# Fitting a minibinder to the helical surface of FlgB

A protein surface that mixes greasy side chains with acidic and polar ones sets a binder two tasks: covering the hydrocarbon, and leaving the polar groups either a partner or access to water. This site on the flagellar basal body rod protein FlgB, from Verrucomicrobiota, posed both, with leucines, alanines, an isoleucine and a methionine lying among glutamates and glutamines. Every structure and binding outcome described here was computed, and none was measured in an experiment.

Target sequence: MIDGLFASANYQGVKKMLDATVLRQEAIASNLANIETPNYKRVDVAPAFATELSRAIAGGVVSNVQQLKPTVSVDQSAVAQNRDGNTVQLEKELTHLQKNMVAHHLQTQMITGTLSKLRSAIQTR

Starting minibinder, 63 residues: MSPRMLVVVEAIEKSPRFKEAVKNPSKRSFRRLERLVRRLGKRFDEEVFPRVIRERLRRALRQ

This is the structural model for those sequences.
């Protein structure tokens, strides 16, 4: 039972989502640091990661989930609002940050819930 | 301090304006940093956010 909880594609999937959330926070911080840099293109976690992760979780093969790693790349969908060629938009970036923090909190709660189930299983012996 | 504020504080510490204020402290470099702080701090407490940045700058200047 303990090995099954940690070995599950769902548990490993949440850990990978948390990895992506941490990486996205770093990307958002970099974008904000460069908000006045001419021709800067905002970066984000590569959008394919979410799709690949969902597919791997649904397939149920834990090693496929464990092999996935999120990466940061230029956000090709972002457009420059001003003449400076910078694709960072402050209000959008702060919204990305807020959404990412909600996701981080949810993912942390899911991990904590799994650990509480583990603790309960040990204590009932 | 909120976790969102901390991310923005750390972003400012990595910004060219903060680095220039540390490297070449002057009325001009501090004014330029202050403008960035005001711009990025729009959603945060107007007294707390600049105070945190000033403390981070003071700490960096002691090194």
């Amino acid at each position: 039972m303990i090995d099954g909880l940690f070995a599950s594609a769902n548990y490993q999937g949440v850990k990978k989502m948390l990895d992506a959330t941490v990486l996205r926070q770093e990307a958002i911080a970099s974008n904000l640091a460069n908000i006045e840099t001419p021709n800067y293109k905002r970066v984000d976690v590569a959008p394919a990661f979410a799709t690949e992760l969902s597919r791997a979780i649904a397939g149920g093969v834990v090693s496929n989930v464990q092999q996935l790693k999120p990466t940061v790349s230029v956000d090709q969908s972002a457009v420059a609002q001003n003449r400076d060629g910078n694709t960072v938009q402050l209000e959008k970036e702060l919204t990305h940050l807020q959404k990412n923090m909600v996701a981080h909190h949810l993912q942390t709660q899911m991990i904590t819930g799994t650990l509480s189930k583990l603790r309960s299983a040990i204590q009932t012996r | 301090m909120s976790p969102r504020m901390l991310v923005v504080v750390e972003a400012i510490e990595k910004s060219p304006r903060f680095k220039e204020a540390v490297k070449n402290p002057s009325k001009r470099s501090f004014r330029r940093l202050e403008r960035l702080v005001r711009r990025l701090g729009k959603r945060f407490d107007e007294e707390v956010f600049p105070r945190v940045i000033r403390e981070r700058l003071r700490r960096a200047l002691r090194q």

In the starting model, the binder's first helix laid P3, R4, V7 and A11 along a stretch of the target running from M101 and L97 to A29 and L32. Binder S15, in the following loop, rested against target A33. From helix 3, R39 and L40 met target I35, with L40 also reaching L90. Binder R17 and R39 formed salt bridges with target E36, and R43 formed one with target E91.

Each variant was made from the best design so far, the incumbent, and compared with it. The starting design was the first incumbent.

1. The substitution L40->P was predicted to bind far worse. Leucine in helix 3 had nestled against target I35 and L90, whereas the proline variant could not be placed on the target with confidence. Proline lacks both the reach of leucine and the backbone NH that a helix uses for hydrogen bonding, so it may have damaged the contact and the helix together.

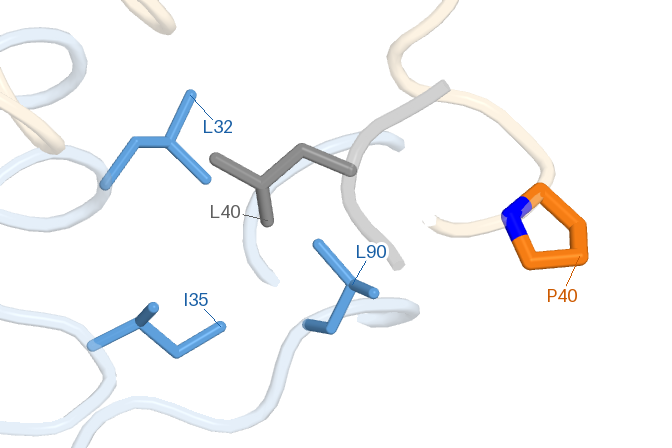
L40->P laid onto the earlier design's pose, with the old side chain in gray, the new one in orange and target L32, I35 and L90 in blue. In every panel, a dashed line is a polar contact in that particular model; the discussion ignores those that don't recur across predictions.

2. A11->T scored far below the incumbent. The alanine's methyl group, on helix 1, had fitted against target A29 and L32, and with threonine no reliable binding arrangement emerged. The helices probably approached too closely here to admit a branched side chain carrying a hydroxyl.

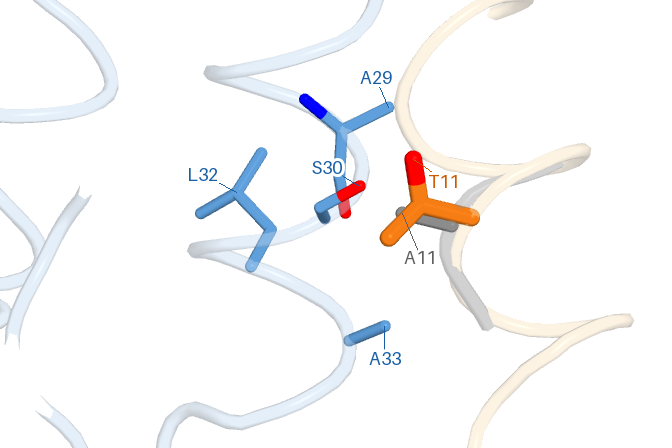
A11->T laid onto the earlier design's pose, beside target A29, S30, L32 and A33.

3. With L40->W, the design came out behind in the prediction. The leucine's contacts with target I35 and L90 gave way to an uncertain docking. Tryptophan is hydrophobic too, so the result suggested that size and shape also mattered at this position.

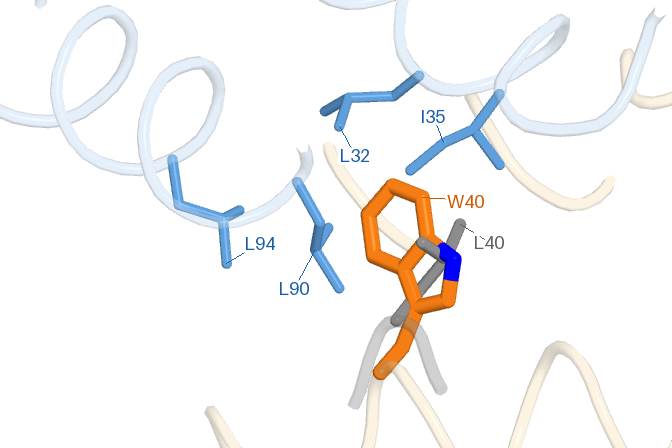
L40->W with target L32, I35, L90 and L94.

4. L36->I, in helix 3, scored about level with the incumbent and was not kept. Leucine had only grazed target I35 and E36. Isomerizing the side chain to isoleucine brought firmer contact with E36, but binder A11 lost its contact with target L32, and the two effects may have offset each other.

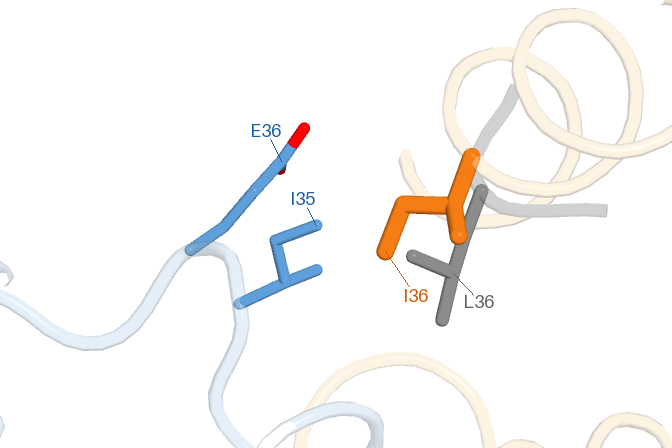
L36->I beside target I35 and E36.

5. R39->W was predicted to impair binding severely. This helix 3 arginine had done two jobs, lying against target I35 and pairing its charge with E36, and without it the model found no convincing placement. A rigid, neutral ring was probably a poor replacement for a flexible hydrocarbon stem with a positive tip.

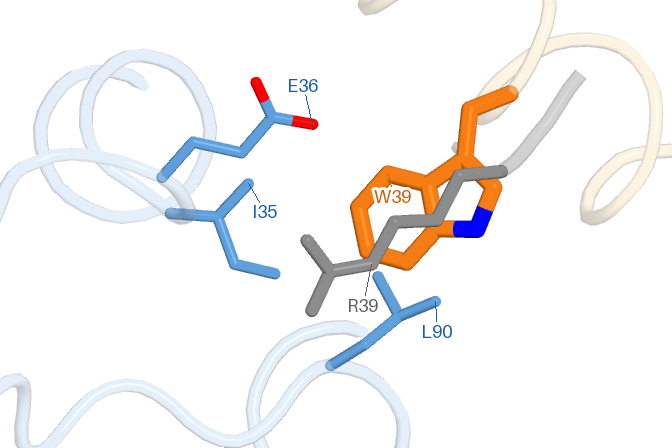
R39->W with target I35, E36 and L90.

6. The pair R17->K and L36->K scored below the incumbent. R17 in helix 2 had formed a salt bridge with target E36, while L36 had sat at the fringe of I35 and E36. Although lysines might seem suited to an acidic neighbor, the variant's position on the target was uncertain. Because both residues changed together, neither could be blamed alone.

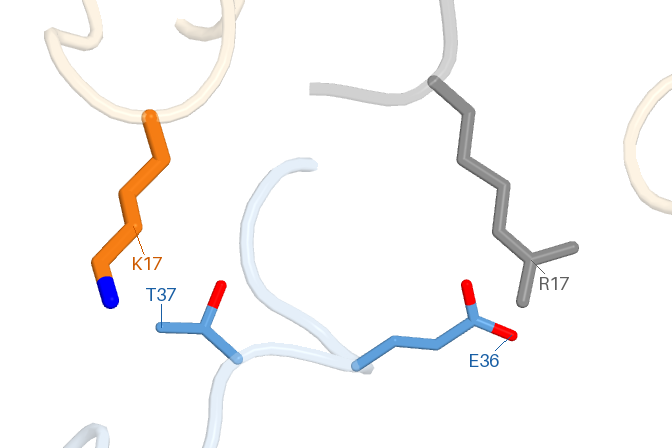
R17->K laid onto the earlier design's pose, near target E36 and T37.

7. R43->A left predicted binding essentially unchanged, and the incumbent stayed. The substitution removed a salt bridge between this binder loop and target E91, leaving an alanine that just brushed L94. The bridge apparently added little net benefit in this design, as can happen when water competes for both charges.

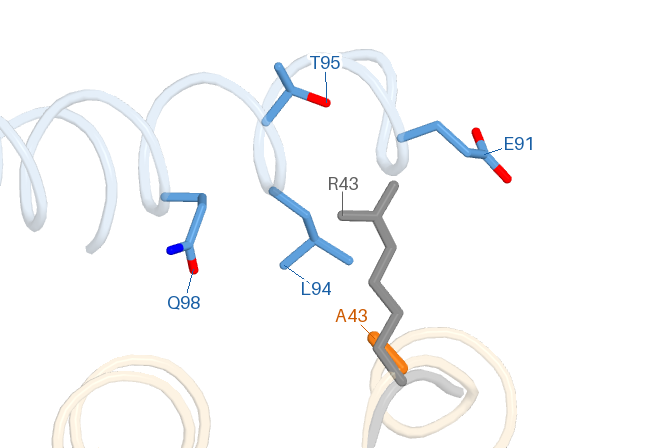
R43->A with target E91, L94, T95 and Q98.

8. The variant carrying R39->D was predicted to bind worse. Where arginine had engaged target I35 and E36, aspartate yielded no dependable model of the complex. Its short, negative side chain would be expected to cover less of I35 and to repel E36. Together with the tryptophan result, this pointed to a need for reach and positive charge.

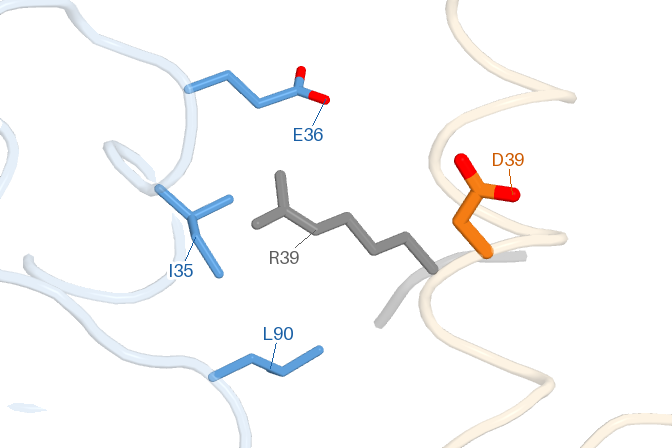
R39->D laid onto the earlier design's pose, near target I35, E36 and L90.

9. R4->V was predicted to improve binding, and the variant became the incumbent. On helix 1, arginine had leaned on target L97 and hydrogen bonded to Q98. Valine gave up that bond, retained L97 and added M101. A compact nonpolar group seemed to suit this leucine and methionine patch better than a long, charged one.

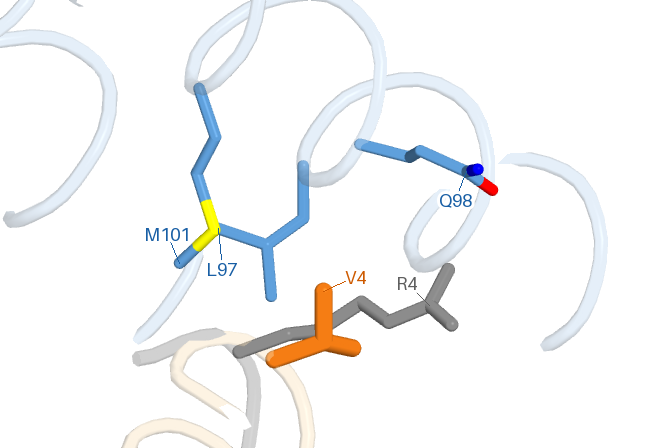
R4->V with target L97, Q98 and M101.

10. Together, A11->V and L36->F came out far behind the new incumbent in the prediction. In that design, A11 had contacted target L32 and L36 had contacted E36, but the variant had no trustworthy docked structure. Valine is branched like threonine, so crowding at position 11 was again plausible, although the bulky phenylalanine could also have contributed.

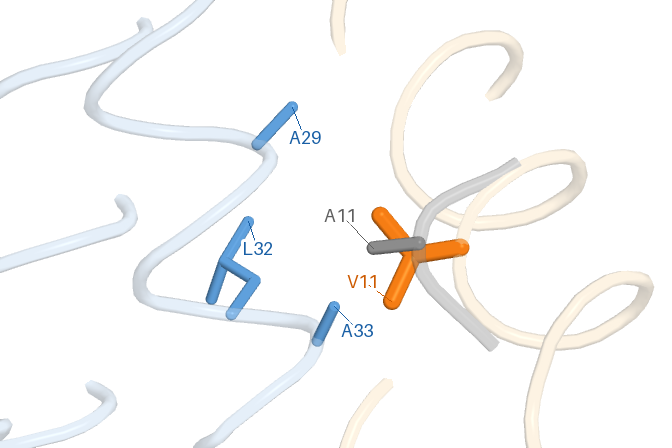
A11->V beside target A29, L32 and A33.

11. R43->K scored below the incumbent. In the incumbent, arginine held target E91 through both a salt bridge and a hydrogen bond to its backbone, and it also lay against L94. Lysine settled against L90 instead. Elsewhere, binder V7 gained target M101, while binder R39 lost its contact with I35. Keeping the positive charge was evidently not enough to preserve the arrangement.

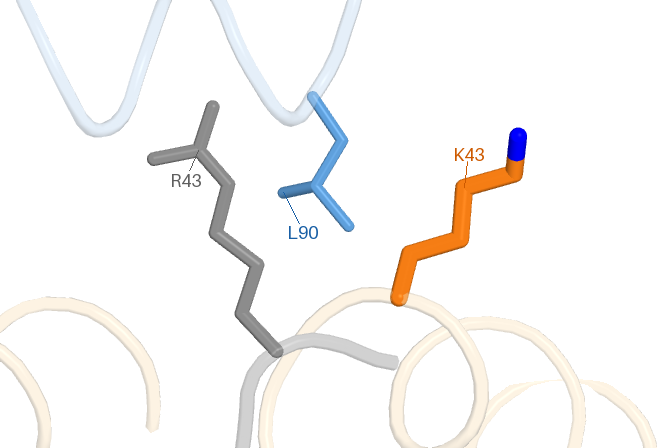
R43->K near target L90, with the old binder laid onto the new pose.

12. Combining K14->T with L36->I was predicted to impair binding. Locally, little changed: position 14 on helix 1 still skimmed target A33, and position 36 still met E36. The losses lay elsewhere, as binder A11 parted from target L32 and both R39 and L40 parted from I35. L36->I alone had been neutral, but in an earlier design, so this result could not be firmly assigned to K14->T.

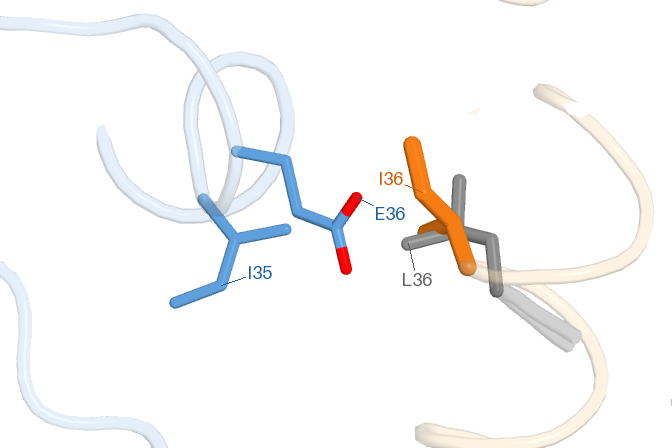
L36->I with target I35 and E36.

13. The variant with R17->H and P50->A came out ahead in the prediction, and both substitutions were carried forward. Histidine replaced the salt bridge to target E36 with a hydrogen bond and close packing against the same residue, and binder V7 gained contact with target M101. Position 50, in helix 4, had no lasting contact with the target before or after. Histidine may have fitted better, or removing a proline may have steadied the helix, but no variant separated the two.

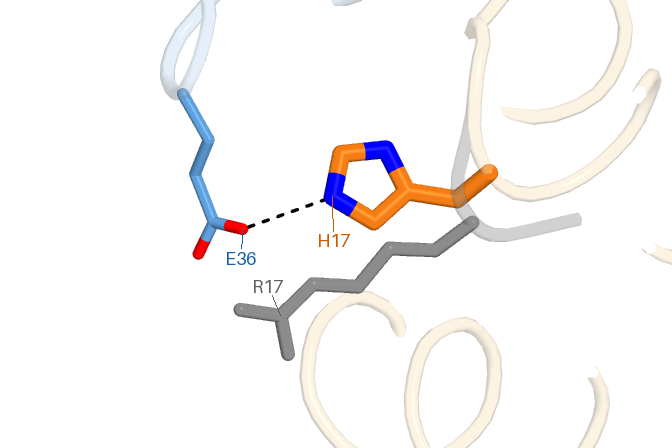
R17->H beside target E36.

14. R43->Y was predicted to bind worse. Arginine had paired with target E91 and rested on L94, whereas tyrosine spread across L90, E91 and L94 and hydrogen bonded to E91. Meanwhile, binder L40 lost target I35. Both lysine and tyrosine here had now cost a neighbor its I35 contact, while the neutral alanine substitution had not, suggesting that this disturbance mattered more than the missing salt bridge.

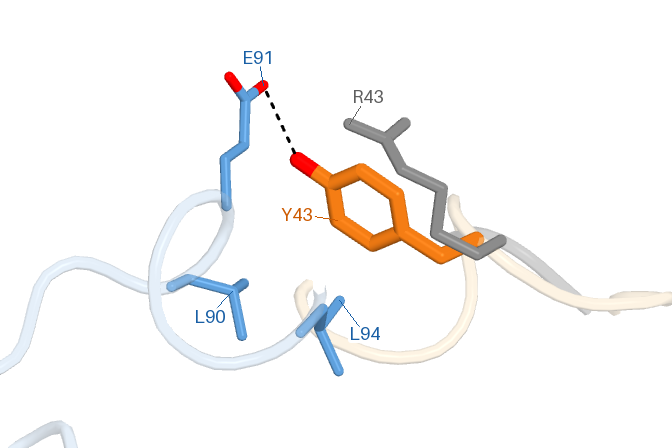
R43->Y with target L90, E91 and L94.

15. V37->T scored above the incumbent and took its place. Neither valine nor threonine at this helix 3 position made sustained contact with the target. The substitution exchanged a methyl group for a hydroxyl, and the contacts did not explain the gain.

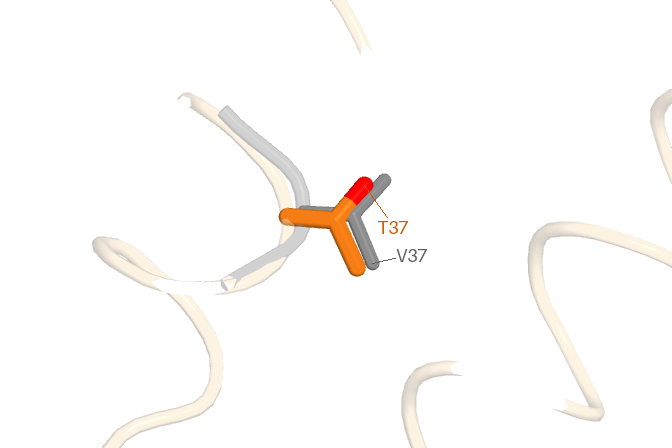
V37->T, with no target residue close enough to be drawn.

16. E34->D made no appreciable difference to predicted binding and was not retained. Both side chains, on helix 3, lacked any persistent contact with the target. Shortening the residue by one carbon while keeping its charge presumably left the binding surface much as it was.

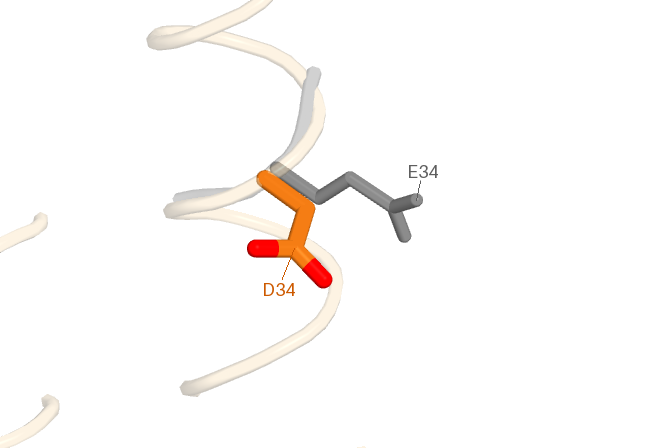
E34->D, with no target residue near enough to appear.

17. With V7->A, the design was predicted to bind worse. Valine on helix 1 had spanned target Q25, L97 and M101, but alanine reached only L97. Although alanine generally favors helices, it was probably too small to cover this part of the surface.

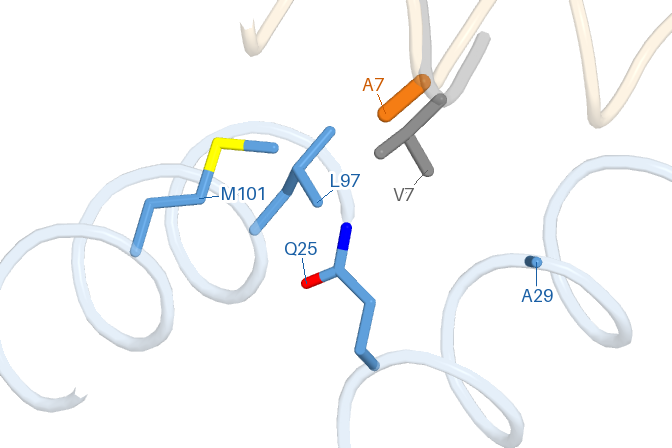
V7->A with target Q25, A29, L97 and M101.

The best design overall was variant 15, which carried R4->V, R17->H, V37->T and P50->A. It was predicted to bind far better than the starting design, and its interface was modelled with confidence.

Final sequence: MSPVMLVVVEAIEKSPHFKEAVKNPSKRSFRRLERLTRRLGKRFDEEVFARVIRERLRRALRQ

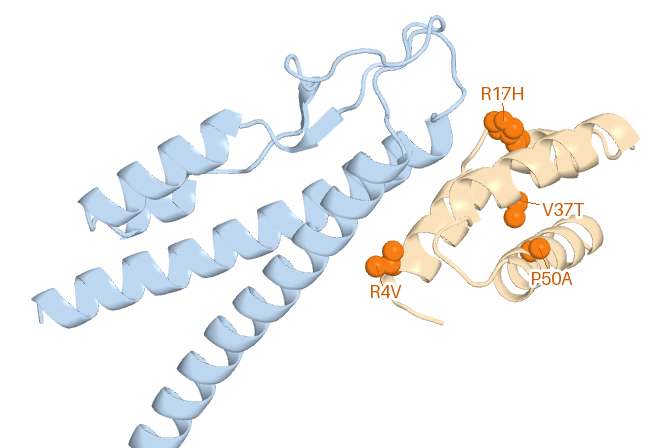
The whole final complex, with the target in pale blue, the binder in pale orange and the side chains that differ from the start as orange spheres.

Along binder helix 1, the predictions favored compact nonpolar side chains matched to the available space. In the final model, P3 and V4 met target M101, V7 covered Q25, L97 and M101, and A11 sat against A29 and L32. Valine was preferred to arginine at position 4 and to alanine at position 7. Position 11 appeared to need a small residue, since both variants that enlarged it fell far behind, though one also carried a second substitution.

Around target I35 and E36, the predictions favored hydrophobic cover combined with polar partners. Binder L40 supplied a medium-sized aliphatic group for I35 and L90, R39 combined packing on I35 with a positive charge for E36, and H17 offered E36 a hydrogen bond, although its benefit was seen only alongside A50. Binder R43 remained opposite target E91, where alanine had been tolerated in the starting design. Threonine was also favored at position 37, away from the interface. The choices to avoid, on these predictions, were proline or tryptophan at binder position 40, an acid or a bulky ring at 39, lysine or tyrosine at 43, and more generally any substitution that drew helix 3 off target I35.